A largely helical surface that mixes greasy side chains with charged ones poses a double problem: a binder has to cover the nonpolar patches while leaving nearby charges paired or in water. Here that surface belongs to a KEOPS complex subunit from Methanonatronarchaeia, and the binder is a nanobody.

Target sequence: MREPEVMGKLELETDSPEVVYGAVEPDNLPNIKTEVTDGKVVFRYTFDNIRQAIASLDDILKCVDVAEEVDSLWK

Starting nanobody: QVQLQESGGGLVQPGGSLRLSCAASGSIFSANIWGWYRQDPGKGRELVALIINSDSADYAGSVKGRFTISRDNAKNTVYLEMSSLKPEDTAVYYCNAKDLRRRRLREEFWGQGTQVTVSS

Folding the sequences together gives this model.
């Protein structure tokens, strides 16, 4: 029996989308597709099961932390 | 031990150019955010230019088009190329490096600073 898939999208608005994109290191985020569109960094993800989603949640929350940190450097 | 050392400051006339260097020693070159800050006497440090990983860079509005930050991984060095210098660019310039990939530990390093003076 297969576990249900978990999928979603996170959009981060930032003053420095290209810098935030570089800082999150999208090549090191397995199962997460990352792009810069319309002044946002967009993460799209599909996880095979809830256990994989929980294990990856910390990486997703770190992307938010990175965006906030980068934006704060200018203040 | 990790150390940053700035060089390349000096006295230059308005309109002139300078290239600042920040040489890193030890394992610091694994850091993923590098910046140049500047400080006038009696004020806090102001971020001037930021580079992340390899070539994602951004600048303070007051220096866009005149300053360029770059990173040379082979030399463990970050540069600030400054052109069209103005008297208001006069400051002590500091190099900064941060590692934001580590989950709970963010190591941050500063150099000692190098003086840039723009005066006729």

All structures and outcomes here come from prediction rather than measurement. Numbering is sequential along each chain, not by an antibody scheme.

At the start, the binder's framework L47, CDR2 L50 and CDR3 K98 gather around target L73. Elsewhere in CDR2, I52 covers target V19, G22 and A23, while N53 and D58 supply hydrogen bonds. In CDR3, R101, R103 and R106 pair with target E25, D58 and E69, respectively. All mutations are in the binder, and the starting design is the first lead.

## Mutant 1

In this binder, I33F, S56F and R101K together are predicted to leave binding about the same. Binder F33 in CDR1 reaches target L73, and F56 lies against target E18, V19 and G22, which serine only grazes. K101 gives up the salt bridge to target E25 for contact with V66, and binder D58 loses its hydrogen bond to target S16. Gains and losses may cancel, and the lead stays.

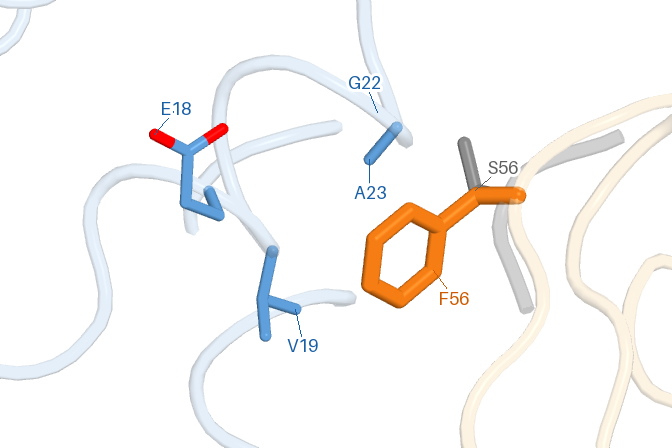
S56F beside target E18, V19, G22 and A23, with the old side chain gray, the new one orange and target residues blue. Here and below, any dashes link polar atoms that lie close in one sampled model; some don't hold up in repeat predictions, and the text doesn't count them.

## Mutant 2

In the Y59N, R101K, R103W variant, the binder's predicted hold on the target is weaker. Tryptophan cannot reproduce the salt bridge from binder R103 to target D58, which may contribute. No reliable pose emerges, so the new contacts are unknown.

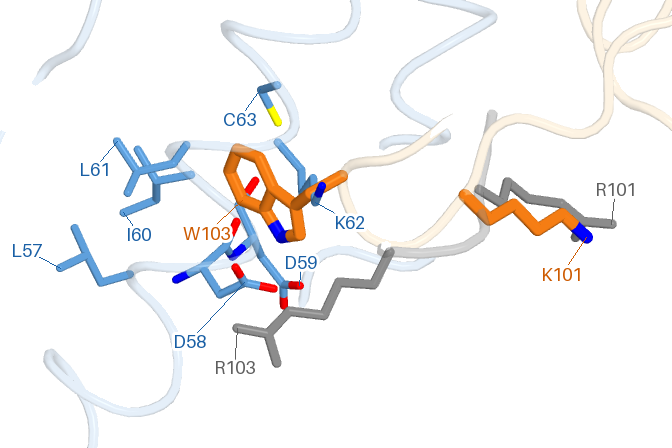
R103W and R101K laid onto the earlier pose, with target D58, D59 and K62.

## Mutant 3

Here L50Q, D58N, R101K and R103F lower predicted binding. Glutamine puts a polar amide where binder L50 meets the greasy target L73, and binder positions 58 and 103 lose their charges. Any of these could matter, but the binder's placement is too uncertain to tell.

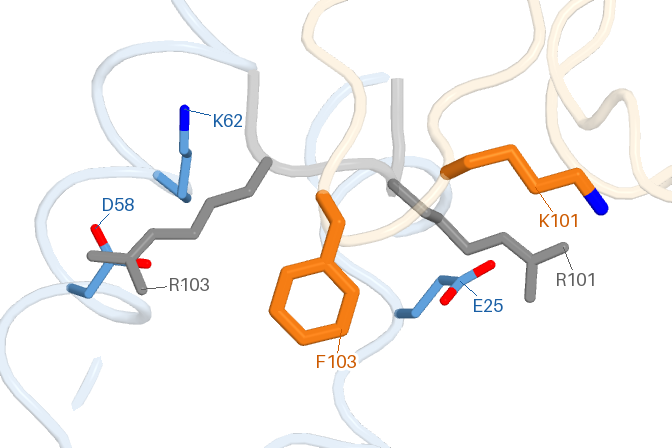
R103F and R101K laid onto the earlier pose, with target E25, D58 and K62.

## Mutant 4

Relative to the current lead, the I52F, A57E, Y59G, R103S mutant is expected to bind worse. Binder I52 sits close against the target helix at G22 and A23, where a ring might need some adjustment, and glycine may loosen CDR2. Without a dependable pose, both ideas are conjecture.

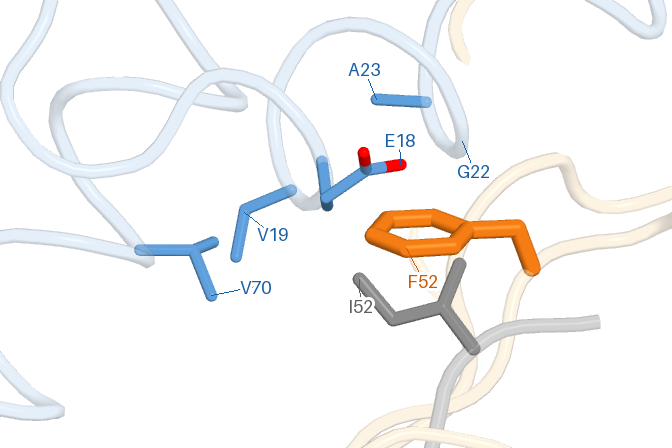
I52F with target V19, G22, A23 and V70.

## Mutant 5

Change: L50V, D58L and L100N. Predicted effect on the binder's hold: looser. Leucine cannot make binder D58's hydrogen bond to target S16, and the binder leucines resting on target L73 and E69 become shorter or polar. The modelled complex is too doubtful to assign a cause.

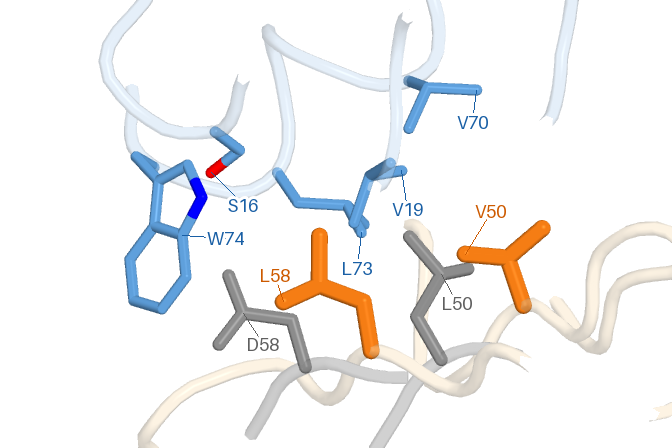
D58L and L50V with target S16, V19, L73 and W74.

## Mutant 6

Status of I33F, N53Y and Y59M: predicted affinity roughly retained from the current lead. The pose shifts, and binder F33 again meets target L73. Binder Y53 finds nothing to replace asparagine's hydrogen bond to the target G22 backbone, and the salt bridges to target E25 and D58 disappear. These polar contacts seem replaceable, but the mutations are not kept.

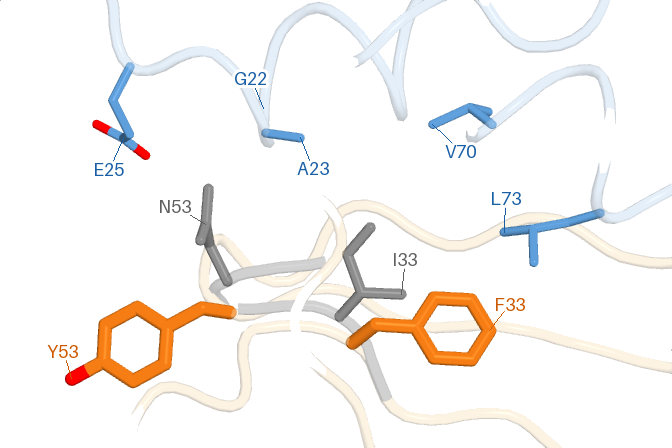
N53Y and I33F with target G22, A23, V70 and L73.

## Mutant 7

In this binder, L50F, K98Y and R103H reduce computed binding. Binder L50 and K98 both lean on target L73, so rings at both positions might crowd it. Histidine, mostly neutral, is also a poor substitute for arginine opposite target D58. There is no trustworthy pose to test either reading.

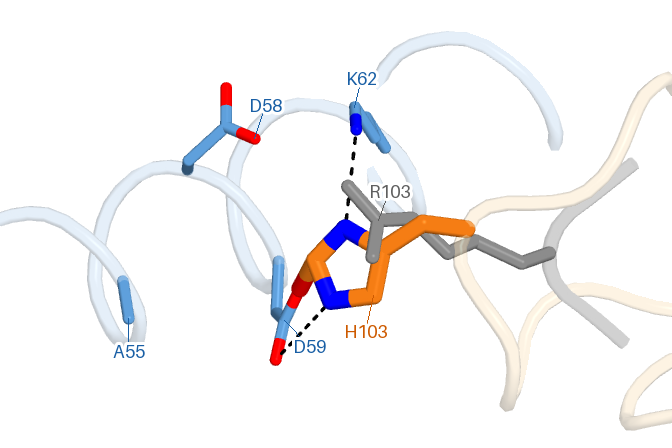
R103H with target A55, D58, D59 and K62.

## Mutant 8

In the S56V, D58M, Y59D, R101K variant, the modelled hold on the target is weaker. In effect, the binder's aspartate moves from position 58, beside target S16, V19 and W74, to a position that only skims W74. The new geometry is unresolved, though replacing binder D58 again accompanies a decline.

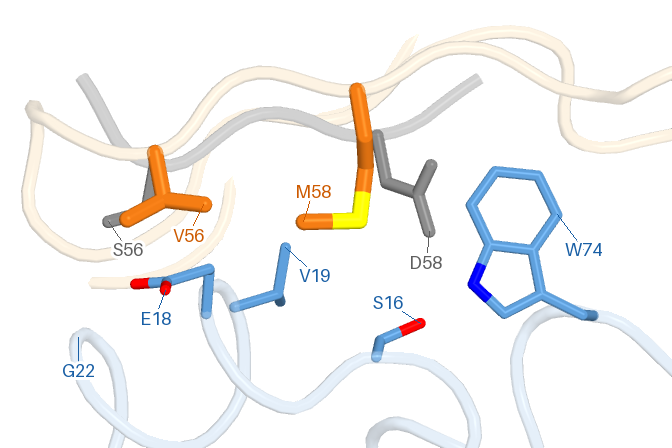
D58M and S56V laid onto the earlier pose, with target S16, E18, V19 and W74.

## Mutant 9

Here I52M, N53L and Y59W keep predicted binding about steady. Methionine preserves the greasy character of binder position 52, while leucine removes the amide that bonds to target G22. The pose is unreliable, so contacts cannot explain the tie. The starting design remains the current lead.

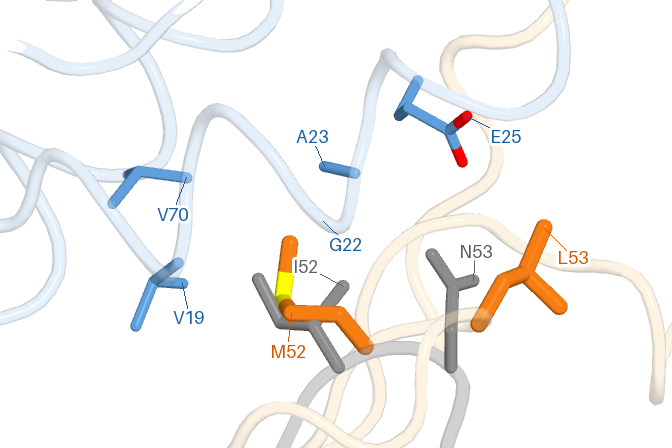
I52M and N53L with target V19, G22, A23 and E25.

## Mutant 10

Relative to the current lead, the L50V, I52Y, R101N, R103Y mutant is predicted to bind about the same. In a shifted pose, binder Y52 still covers target V19, G22 and A23, and V50 meets target V70. Binder S54 takes over from N53 in hydrogen bonding to target G22, while N101 and Y103 have no stable partners. A ring can evidently fit at 52, and losing these arginines need not be costly. The lead is unchanged.

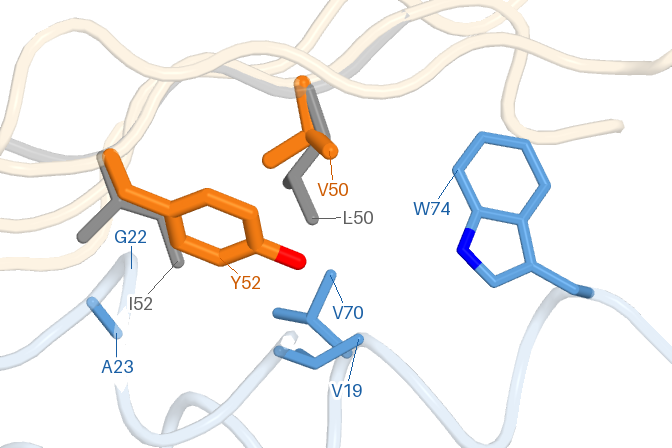
I52Y and L50V in the new pose, with target V19, G22, A23 and V70.

## Mutant 11

Change: R102P and L105D. Predicted effect on the binder's hold: much tighter. Neither original CDR3 residue holds a steady contact. Now the pose shifts and binder P102 nestles against target V24, K62, C63 and V66, while D105 stays unengaged. Binder R103 switches its salt bridge from target D58 to D59, and R101 loses its bridge to target E25.

Proline's compact, nonpolar ring plausibly suits this mostly hydrophobic patch and may stiffen the loop, although D105 could help indirectly. This mutant becomes the current lead.

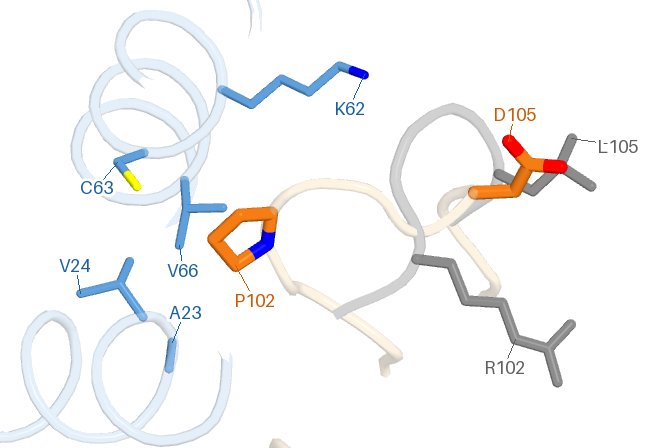
R102P and L105D in the new pose, with target V24, K62, C63 and V66.

## Mutant 12

Status of N32W, I52V, N53I and Y59Q: predicted affinity diminished versus the current lead. The shorter binder V52 keeps target G22 but loses V19 and A23. Binder I53 cannot make asparagine's hydrogen bond, W32 finds no lasting partner, and P102 slips off target V24 and C63. The thinner packing probably outweighs a new hydrogen bond from binder S56 to the target E18 backbone.

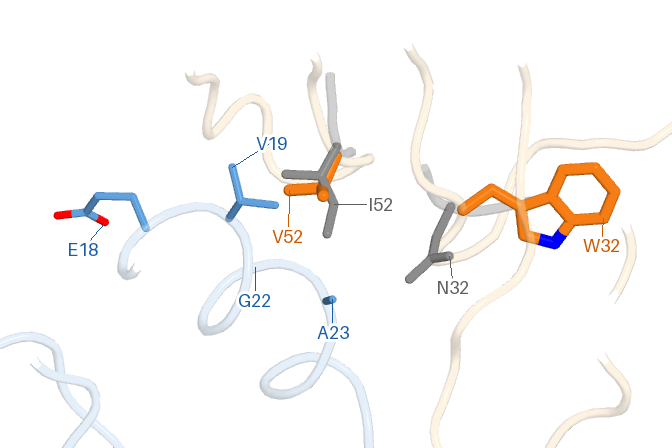
I52V and N32W with target E18, V19, G22 and A23.

## Mutant 13

In this binder, F29S, S54N and S56Y boost predicted binding. Binder Y56 spans target E18 and V19, where serine reaches only E18. Binder positions 29 and 54 make no steady contact before or after, so the broad tyrosine ring is the likeliest contributor, though it is not tested alone. The gain comes even as binder L50 leaves target L73 and binder D58 loses its bond to target S16. All three mutations carry forward.

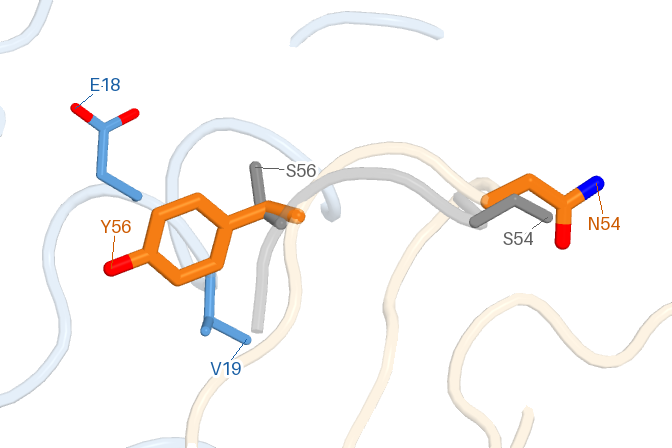
S56Y and S54N with target E18 and V19.

## Mutant 14

In the I52L, D58R, R103S variant, the computed hold on the target is far weaker. The binder shifts, and L52 keeps target A23 but loses V19 and G22, suggesting that side-chain shape matters here. Binder R58 still touches target W74, but S103 forfeits the salt bridge to target D59. Binder N53 releases target G22, and P102 leaves target V24 and L29. The damage spans CDR2 and CDR3, and no single mutation can be blamed.

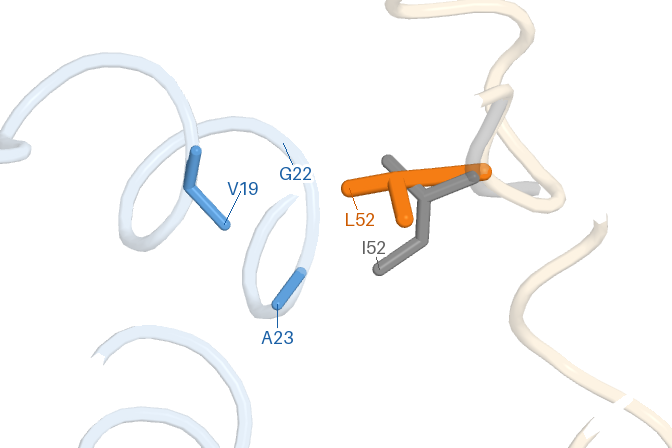
I52L in the new pose, with target V19, G22 and A23.

## Mutant 15

Here N54S, Y56S and P102R, all reversions, sharply lower predicted binding. In the current lead, binder P102 touches target V24, D27, L29, K62, C63 and V66, and arginine holds none of them. Binder R103 also loses target L29 and D59, and S56 no longer reaches target V19. Binder D105 is still present, which supports proline as the main source of the gain in mutant 11, although the CDR2 reversions may share in this loss.

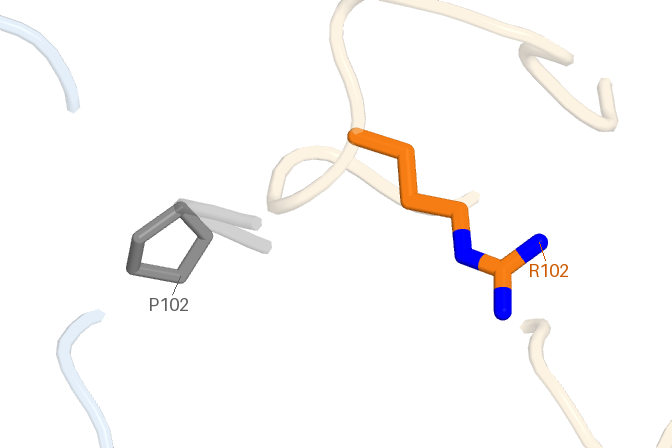
P102R in the new pose, with no target residue close enough to be drawn.

## Mutant 16

Relative to the current lead, the I33L, A57P, K98R, D99Q mutant is expected to bind better. Binder R98 rests on target L73 as lysine does, L33 only brushes the target, and P57 and Q99 make no steady contact. The differences lie nearby: binder L50 regains target L73, binder D58 bonds to target S16 again, and Y56 trades target V19 for Y21. Proline may shape CDR2 favorably, but the mutated residues' own contacts do not explain the gain. This mutant becomes the lead.

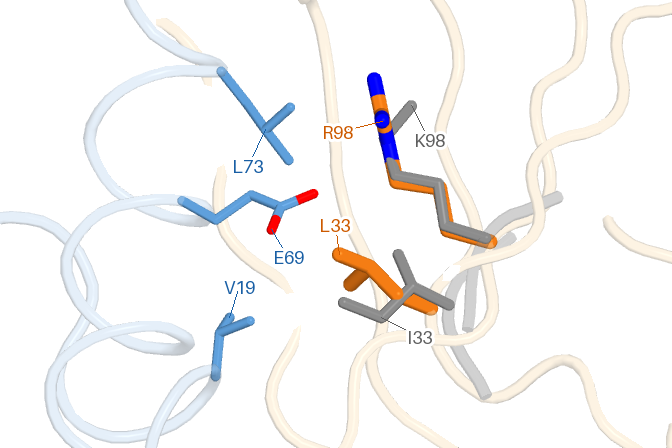
K98R and I33L with target V19, E69 and L73.

## The final design

Mutant 16 is the overall best, carrying F29S, I33L, S54N, S56Y, A57P, K98R, D99Q, R102P and L105D. Its interface is modelled with confidence, and its predicted binding is far better than at the start.

Final sequence: QVQLQESGGGLVQPGGSLRLSCAASGSISSANLWGWYRQDPGKGRELVALIINNDYPDYAGSVKGRFTISRDNAKNTVYLEMSSLKPEDTAVYYCNARQLRPRRDREEFWGQGTQVTVSS

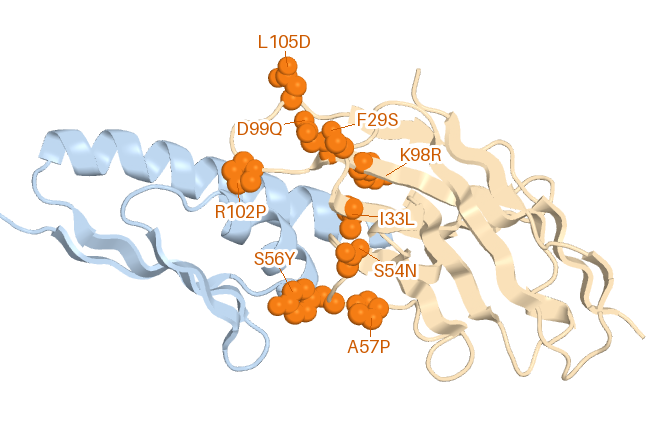
The final complex, with the target pale blue, the binder pale orange and side chains that differ from the start as orange spheres.

## What the target wants

In CDR3, the predictions favor a compact proline at binder position 102 against target V24, L29, K62, C63 and V66, with arginines at 103 and 106 pairing with target D59 and E69. In CDR2, they favor a side chain at 52 that spans target V19, G22 and A23, as isoleucine does, and a tyrosine at 56 over target E18, Y21 and G22. Binder L47, L50 and the long side chain of R98 cover target L73, while binder N53 and D58 add hydrogen bonds.

The predictions argue against arginine at 102, substitutions that shrink the footprint of 52, and replacing binder D58. Every mutant lacking that aspartate fares worse, although its hydrogen bond can be lost without an overall penalty. Replacing binder L50 or R103 usually accompanies a decline too. Because every mutant combines several mutations, these preferences remain inferences.